# Questions and answers on a nanobody for SdhE

One glutamate stands out on the helical face of the FAD assembly factor SdhE from Legionellales: it is an acid beside a greasy patch, and the nanobody studied here rests partly on it. What does a binder need around that acid and that patch?

The target reads: MSESESFGLQQVRWMARRGMLELDLLFNRFVDAHFLSLSIEEQVCLVDLLQEQDTTLYDWFFSTQQPEREDFVSLVSKIKHVQSV
The starting nanobody reads: QVQLVESGGGSVQAGGSLRLSCAASGSTASDYHIGWFRQAPGKEREGVAALITNVGLAYYADSVKGRFTVSLDNAKNTVYLQMNSLKPEDTALYYCAAGHRGRTEILKVSGYDYWGQGTQVTVSA

Here is the predicted structure of the unmutated complex.
Amino acid sequence: MSESESFGLQQVRWMARRGMLELDLLFNRFVDAHFLSLSIEEQVCLVDLLQEQDTTLYDWFFSTQQPEREDFVSLVSKIKHVQSV
Amino acid sequence: QVQLVESGGGSVQAGGSLRLSCAASGSTASDYHIGWFRQAPGKEREGVAALITNVGLAYYADSVKGRFTVSLDNAKNTVYLQMNSLKPEDTALYYCAAGHRGRTEILKVSGYDYWGQGTQVTVSA
Repeated sequence: MSESESFGLQQVRWMARRGMLELDLLFNRFVDAHFLSLSIEEQVCLVDLLQEQDTTLYDWFFSTQQPEREDFVSLVSKIKHVQSV
Repeated sequence: QVQLVESGGGSVQAGGSLRLSCAASGSTASDYHIGWFRQAPGKEREGVAALITNVGLAYYADSVKGRFTVSLDNAKNTVYLQMNSLKPEDTALYYCAAGHRGRTEILKVSGYDYWGQGTQVTVSA
């Protein structure tokens, strides 16, 4: 990505920075690789997801908790799948 | 509940510009996703632009990308649609709409709960 990248991607990258290392790496890698290929609805969903607190996000990605919003469940699953071993 | 009033519509020749205003009352516009829609006679209402107000992220229909810009003035509780390089096919009744957080269909009617009455934009050849 160069300085000519879209305004929206820059804003999302800013939001993807996290205080917890595991989340910071996860979200920055996902955003860099996949944000522009997401549908508008998925992009808006990701923007909402990134407004959640680090402890909540950690539980969704690295523990057994699931979000209540179905679109969050789908997006969390997508992020985990594209970055799985 | 939010009330929305559009203004700034009118007649302009192709290539001209207009700025539409959407004044919000009863609630803060920044608590909602704000969308602009348009409806030409005999056609379905279509999404034109949307603003994710709390982060300032904007989305546009392909037909208006590069020509239209949506923005929010928090002090005036007002959302604007700047329309440049207008074409006859932009002629329509333009509506602003407010949708609750959590709705992701921001360019579709289904994503919005509150609607203005509309302002007419007419672009002559």

That glutamate is the target's E41. Near it lie the target's I40, V44 and C45, then V47, D48 and Q51 further along, with F7 and G8 close by. In the starting model, the binder's CDR2 residues I52, V55, L57 and Y59 cover the greasy part, N54 hydrogen-bonds to Q51, and CDR3 residues T104, E105 and I106 lie over E41 and V44. Binder residues are counted straight along the chain, not by an antibody numbering scheme.

The structures and the outcomes below are all computed; nobody has checked any of these effects at the bench, and whether any design really binds is unknown.

## CDR3 over E41, V44 and C45

Please excuse the basic question, but what does G56N plus T104K, one mutation in CDR2 and one in CDR3, do to affinity for the target?

Prediction: it reduces it, by a wide margin, so the starting nanobody stays the working design. G56 only grazes the target's F7, while T104 rests against E41, V44 and C45. With both mutations, the model cannot place either residue reliably. A long charged lysine may suit the greasy V44 and C45 poorly, but the two mutations are not separated.

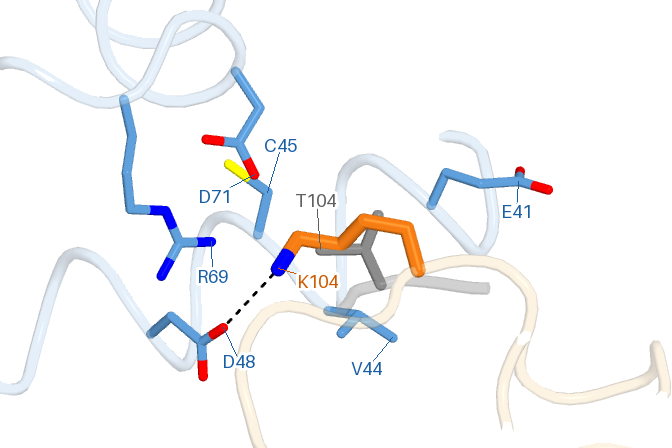
Close-up of T104K, with the old side chain in gray, the new one in orange and target residues E41, V44, C45, D48, R69 and D71 in blue. In every panel, a dashed line is a polar contact in that particular model; the description keeps to bonds found in a majority of the models.

My supervisor asked me to check this: is the version with H33R in CDR1 and T104N in CDR3 a better binder than the working design?

Prediction: yes, it's the better binder, by a plain margin, and it becomes the working design. H33 has no steady partner on the target, whereas R33 forms a salt bridge with D48. N104 keeps the contacts T104 has with E41, V44 and C45 and adds a hydrogen bond to D71. The binder's R101 also gains one to Q51. Opposite charges at R33 and D48 probably help, though the pair shares the credit.

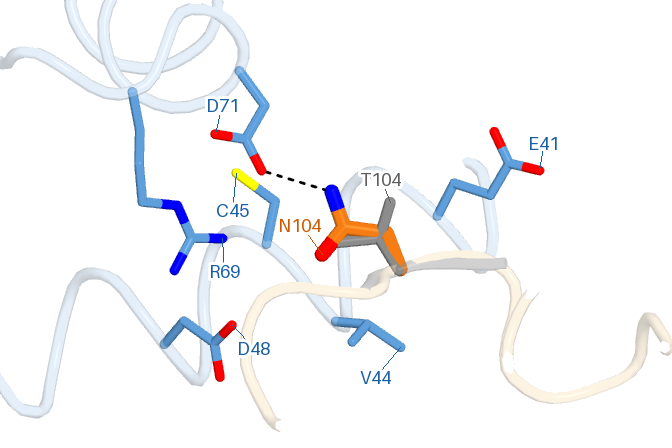
Close-up of T104N beside target residues E41, V44, C45, D48, R69 and D71.

How does the variant with N54S in CDR2 and N104R in CDR3 stack up against the working design on binding?

Prediction: far behind it, and the working design is unchanged. N54 hydrogen-bonds to the target's Q51, and N104 sits on E41, V44 and C45 while bonding to D71. Neither replacement gets a trustworthy position in the model. Arginine is much larger than asparagine and may not fit this spot, despite the acids nearby; the share owed to N54S is unclear.

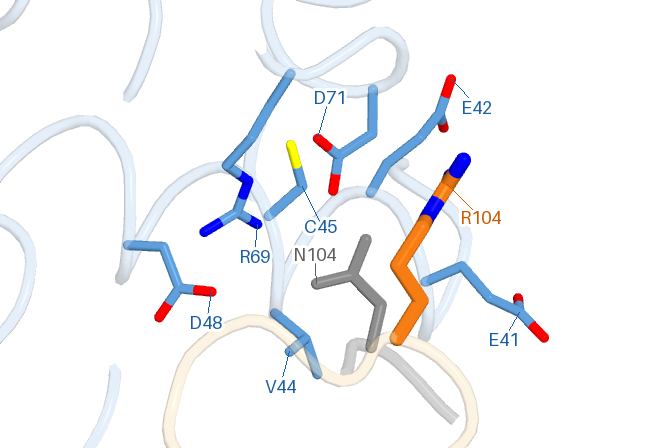
Close-up of N104R beside target residues E41, E42, V44, C45, D48, R69 and D71.

## CDR2 beside I40 and Q43

Rate Y59R, in CDR2: helps, hurts, or neutral?

Prediction: hurts, plainly, and the working design stays. Y59 lies against the target's I40, Q43 and V44 and hydrogen-bonds to Q43. R59 keeps that hydrogen bond but loses the packing. The likely reason is that a charged side chain is a poor substitute for an aromatic ring on a greasy surface.

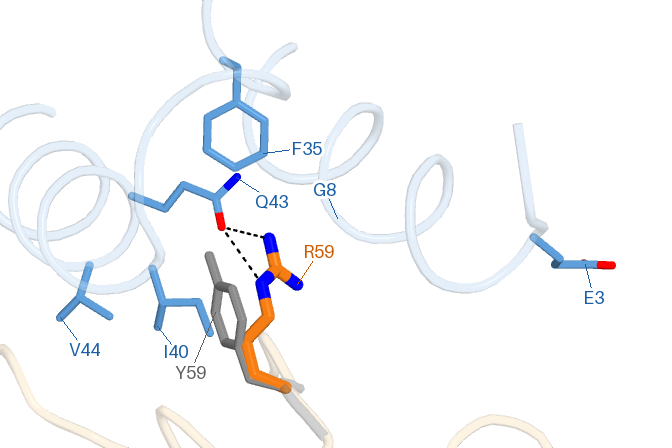
Close-up of Y59R beside target residues E3, G8, F35, I40, Q43 and V44.

What does Y59S in CDR2, together with G102N in CDR3, do to affinity for the target?

Prediction: it reduces it, heavily, so nothing is carried forward. Y59 is the same ring over I40, Q43 and V44, and G102 makes only slight contact with D48, R69 and D71. Both new residues end up without a dependable placement. Serine is too small to replace the ring's contact area, which may explain part of the loss; G102N may explain some too.

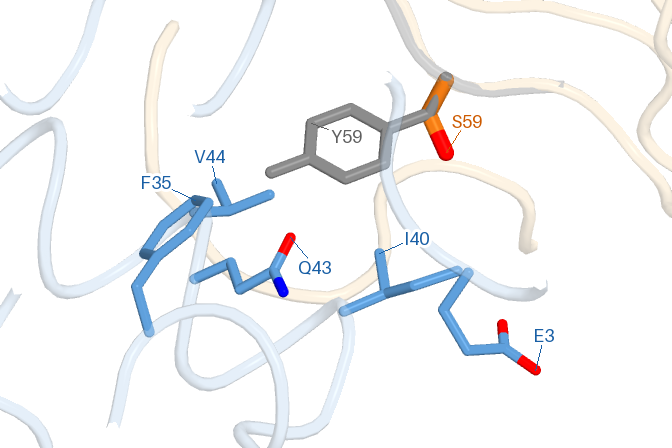
Close-up of Y59S, laid onto the earlier design's pose, beside target residues E3, F35, I40, Q43 and V44.

## Between the two loops, from D71 to M15

Is the N104D version, a single mutation in CDR3, a better binder than the working design?

Prediction: no, it's a much poorer binder, and N104 remains. Asparagine here touches E41, V44 and C45 and hydrogen-bonds to D71. Aspartate is almost the same size but negatively charged, and the model loses its confidence in where the residue goes. Repulsion from the acids E41 and D71 is a reasonable inference.

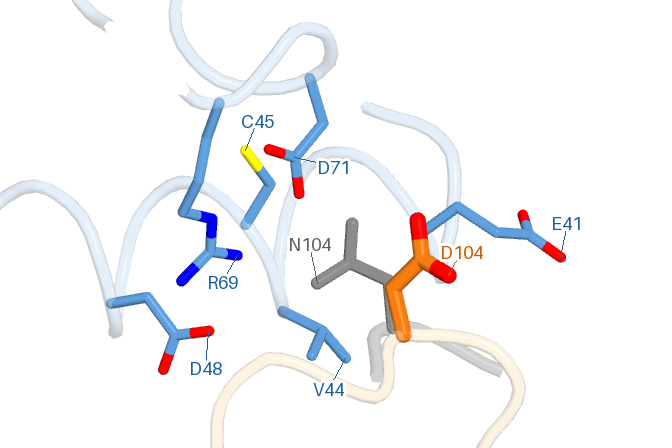
Close-up of N104D beside target residues E41, V44, C45, D48, R69 and D71.

How does the variant with V55Y in CDR2 and K108Y in CDR3 compare with the working design on binding?

Prediction: far behind it, and the working design stands. V55 nestles against the target's M15 and V47, and K108 forms a salt bridge with E41. Neither tyrosine is placed convincingly. Tyrosine is much bulkier than valine and, unlike lysine, carries no positive charge to pair with E41. Either change could be costly, and this pair cannot say which matters more.

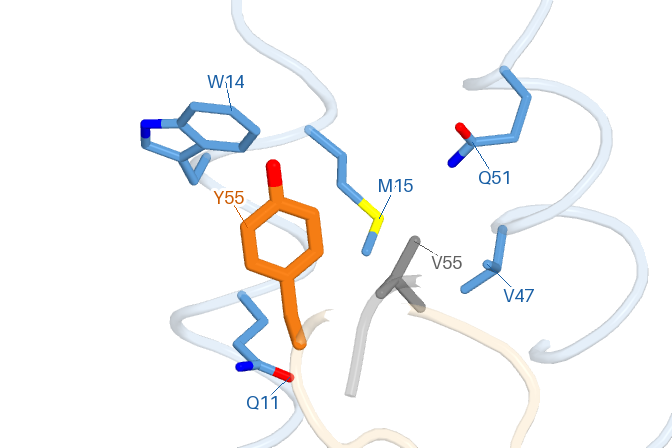
Close-up of V55Y beside target residues Q11, W14, M15, V47 and Q51.

Rate Y59L in CDR2 with E105R in CDR3: helps, hurts, or neutral?

Prediction: hurts, by a plain margin, and the working design is kept. E105 is an acid pressed close to the target's acid E41; R105 turns that clash of charge into a salt bridge. L59, however, leaves Q43 and V44, hydrogen bond included, and settles on E5, S6, F7 and I40. I52 and L57 shift towards F7, and R33 comes near the like-charged R69. Losing the ring's contacts may outweigh the repaired charge, though the pair leaves this open.

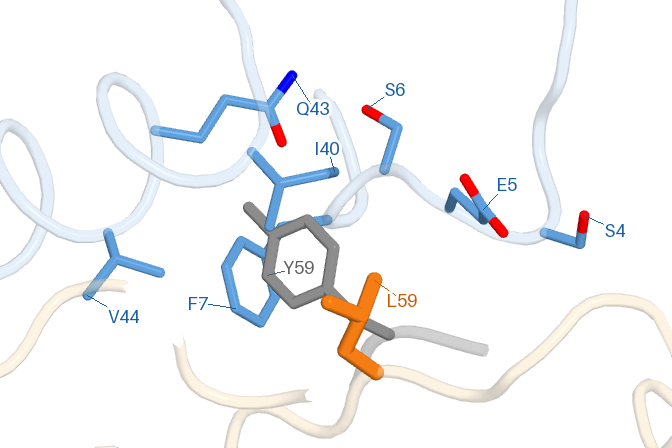
Close-up of Y59L beside target residues S4, E5, S6, F7, I40, Q43 and V44.

What do N54Q in CDR2 and N104R in CDR3 do to affinity for the target when made together?

Prediction: they reduce it, by a large amount, and the working design does not change. The bond from N54 to Q51 and the contacts of N104 with E41, V44, C45 and D71 are no longer modelled with any certainty. Glutamine is chemically close to asparagine, so the bulky, charged R104 is the likelier culprit, but N54Q is not tested alone.

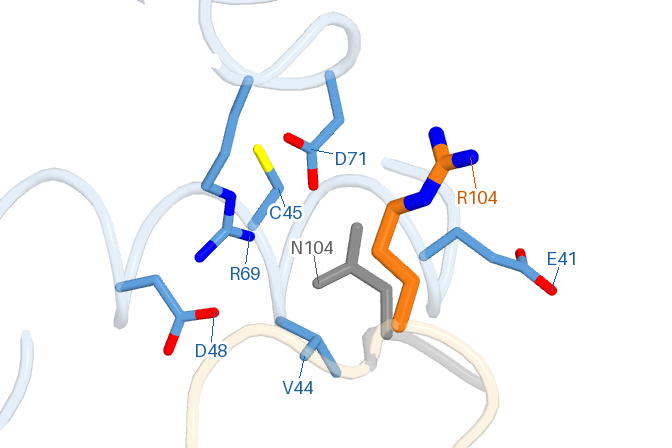
Close-up of N104R beside target residues E41, V44, C45, D48, R69 and D71.

Is the version with R33K in CDR1 and V55F in CDR2 a better binder than the working design?

Prediction: no, it's a far poorer binder, and both original residues stay. R33 has its salt bridge with D48, and V55 its contact with M15 and V47. Lysine keeps the positive charge, yet neither new residue is confidently positioned. Phenylalanine's extra size beside M15 and V47 may be the problem, but R33K could contribute as well.

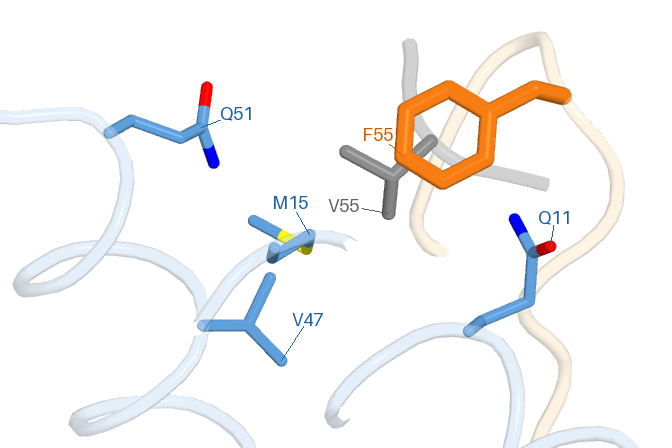
Close-up of V55F, laid onto the earlier design's pose, beside target residues Q11, M15, V47 and Q51.

## The far end of CDR3, and back to the ring in CDR2

How does the Y112M variant, changed near the end of CDR3, stack up against the working design on binding?

Prediction: ahead of it, plainly, and M112 joins the working design. Neither the tyrosine nor the methionine has a steady contact with the target, so the contacts do not explain the gain. An effect within the nanobody itself is possible, but nothing here demonstrates one.

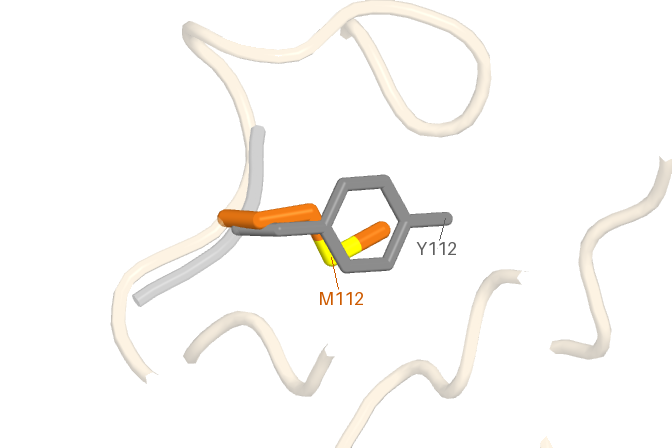
Close-up of Y112M, with no target residue close enough to be drawn.

Rate N104T, in CDR3: helps, hurts, or neutral?

Prediction: neutral, or close to it, so the working design keeps N104. T104 still lies on E41, V44 and C45 but gives up the hydrogen bond to D71, and I52 loses its contact with V47. Both side chains are small and uncharged, which probably matters more here than that one hydrogen bond.

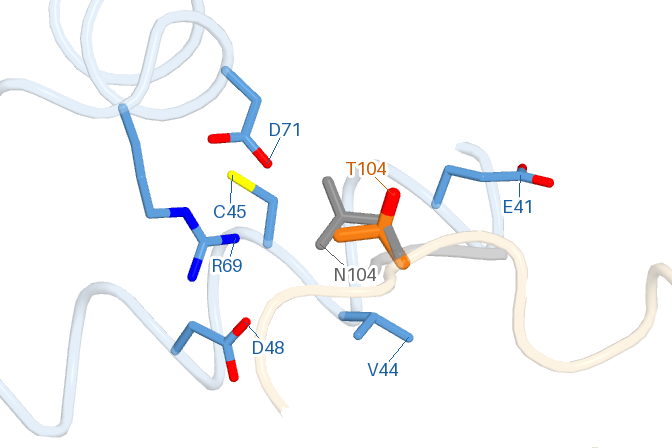
Close-up of N104T beside target residues E41, V44, C45, D48, R69 and D71.

What does Y59W in CDR2, paired with V109P in CDR3, do to affinity for the target?

Prediction: it raises it, by a plain margin, and the pair enters the working design. Y59 touches I40 and Q43; W59 reaches F7, I40, Q43 and V44 and keeps the hydrogen bond to Q43. L57 gains Q11 and V47, while V55 lets go of M15. Position 109 has no steady target contact before or after. The larger aromatic surface is a likely contributor, but V109P is not ruled out.

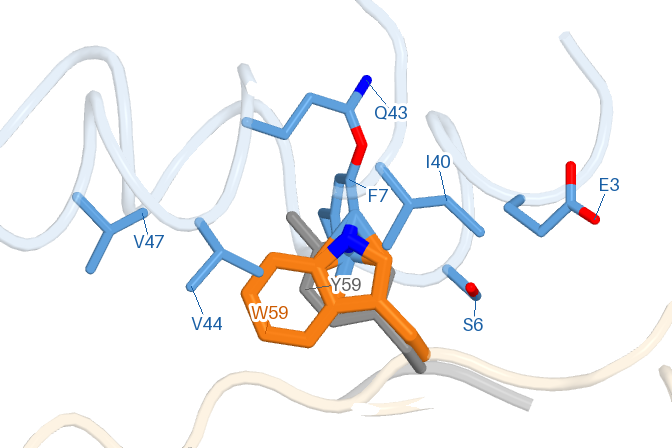
Close-up of Y59W beside target residues E3, S6, F7, I40, Q43, V44 and V47.

Is the L107Y version, changed in the middle of CDR3, a better binder than the working design?

Prediction: no, it's a much poorer binder, and L107 stays. L107 only brushes I40. Y107 does more, packing on I40 and E41 and hydrogen-bonding to E41, but W59 loses its hydrogen bond and packing at Q43 and its hold on V44. E105 also comes close to the like-charged E41. The added bulk seems to cost more at its neighbours than it earns.

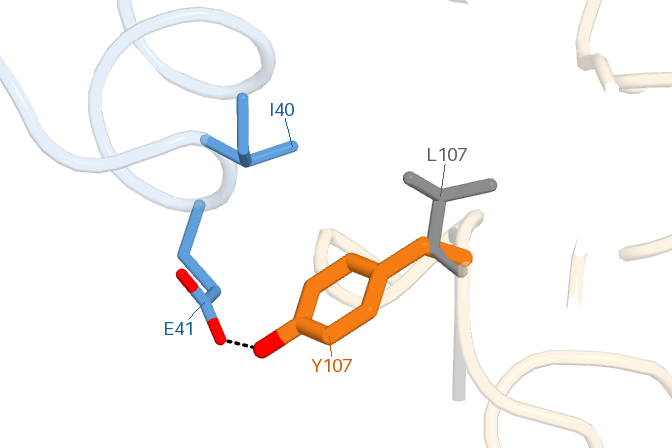
Close-up of L107Y beside target residues I40 and E41.

## The greasy centre and the D48 side

How does the variant with W59A in CDR2 and I106V in CDR3 compare with the working design on binding?

Prediction: far behind it, and the working design holds. W59 covers F7, I40, Q43 and V44, whereas A59 touches only F7. V106 keeps the contact I106 has with V44. New contacts from I52 to F7 and from V55 to M15 do not make up the difference. The lost ring is the more visible change, though both mutations are present.

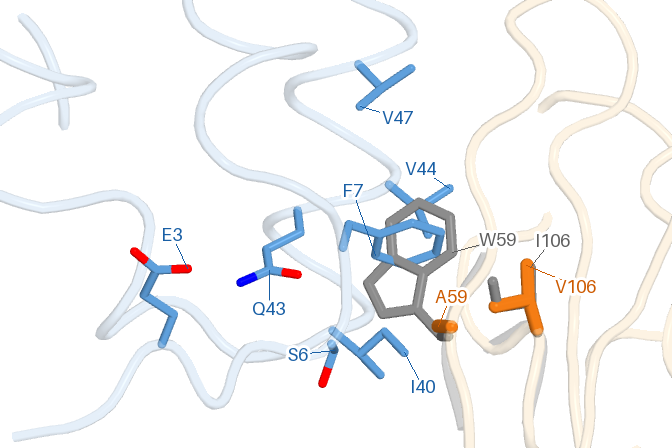
Close-up of W59A and I106V beside target residues E3, S6, F7, I40, Q43, V44 and V47.

Rate L57R, in CDR2: helps, hurts, or neutral?

Prediction: hurts, badly, so L57 remains. Leucine rests on G8, Q11 and V47. Arginine in its place has no reliable position in the model. A long charged side chain is probably a poor match for a spot filled by a compact greasy one.

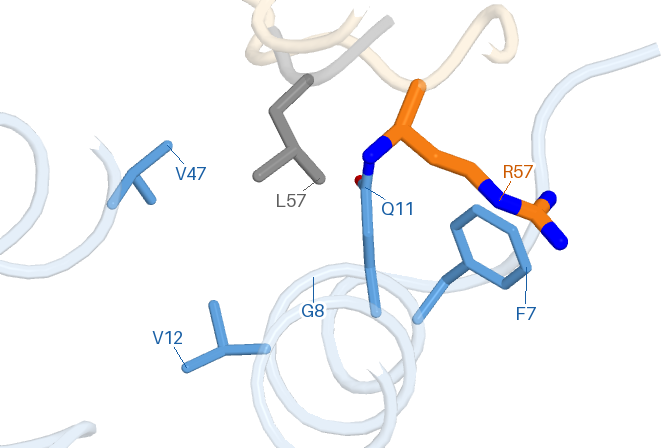
Close-up of L57R beside target residues F7, G8, Q11, V12 and V47.

What does G102D, in CDR3, do to affinity for the target?

Prediction: it reduces it, by a large margin, and the glycine stays. G102 lightly touches D48, R69 and D71; D102 keeps only a faint contact with R69, its opposite in charge. That attraction does not rescue the design. A side chain of any kind may be unwelcome here, with the nearby acids making aspartate no easier.

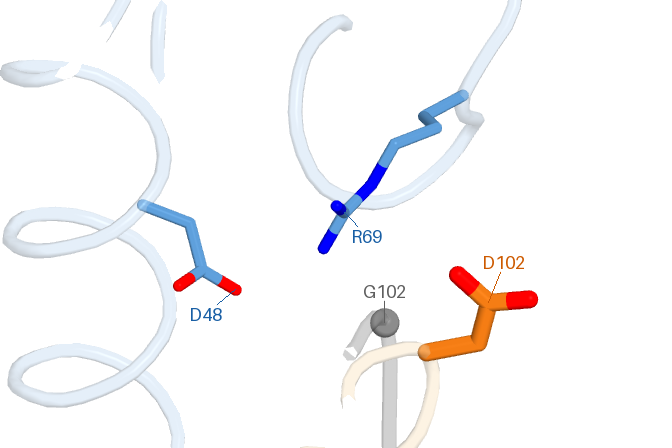
Close-up of G102D beside target residues D48 and R69.

Is the G102A version, changed at the same CDR3 position, a better binder than the working design?

Prediction: no, it's a far poorer binder, and G102 is kept. Alanine still grazes R69 and D71 and loses only the slight touch on D48, too small a change to explain the result. Alanine adds just one methyl group and no charge, so the likely issue is glycine's small size or its flexibility.

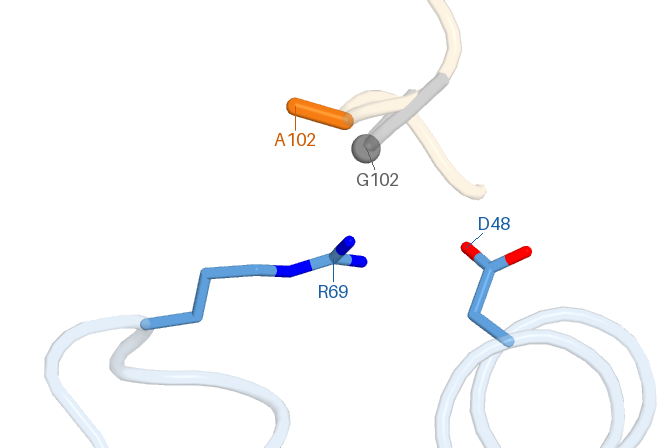
Close-up of G102A beside target residues D48 and R69.

How does the R33I variant, changed in CDR1, stack up against the working design on binding?

Prediction: far behind it, and R33 stays. Arginine forms a salt bridge with D48; isoleucine has no charge to offer, and its position is not modelled with confidence. Losing that charge pairing is the simplest explanation.

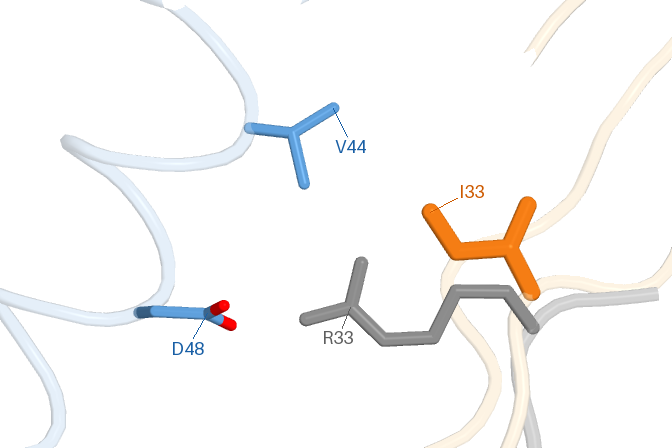
Close-up of R33I beside target residues V44 and D48.

## What this target wants from a binder

The best design overall is the working design that carries H33R, T104N, Y112M, Y59W and V109P. It is predicted to be far better than the starting nanobody, with a confidently modelled interface.

The final nanobody reads: QVQLVESGGGSVQAGGSLRLSCAASGSTASDYRIGWFRQAPGKEREGVAALITNVGLAWYADSVKGRFTVSLDNAKNTVYLQMNSLKPEDTALYYCAAGHRGRNEILKPSGMDYWGQGTQVTVSA

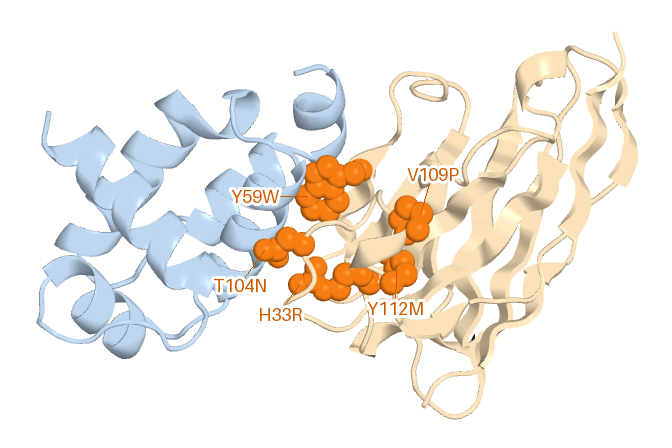
The whole final complex, with the target in pale blue, the binder in pale orange and the side chains that differ from the start as orange spheres.

The predictions favor a broad aromatic side chain at binder position 59, over the target's F7, I40, Q43 and V44. Tryptophan does best, tyrosine serves, and arginine falls short even with its hydrogen bond to Q43. Leucine, serine and alanine also lose, each alongside a second mutation.

At position 104, against E41, V44 and C45, they favor a small, uncharged polar residue: asparagine and threonine come out about level. Aspartate fails alone, and lysine and arginine fail in pairs. Position 102 is best left as glycine, since even alanine is costly.

Position 33 favors arginine, facing D48. Isoleucine fails there alone; lysine fails only alongside V55F, so its own effect is unsettled. Leucine suits position 57, near G8, Q11 and V47, where arginine does not. Valine looks the safer choice at 55, though tyrosine and phenylalanine were only tried in pairs. Position 107 does not favor tyrosine, whose new contacts come with losses at W59.

The main things to avoid are charge on the greasy patch, bulk where the loops sit close, and judging a mutation by its new contacts alone. Y112M is the reminder in the other direction: it is predicted to help without touching the target, for reasons the contacts do not show.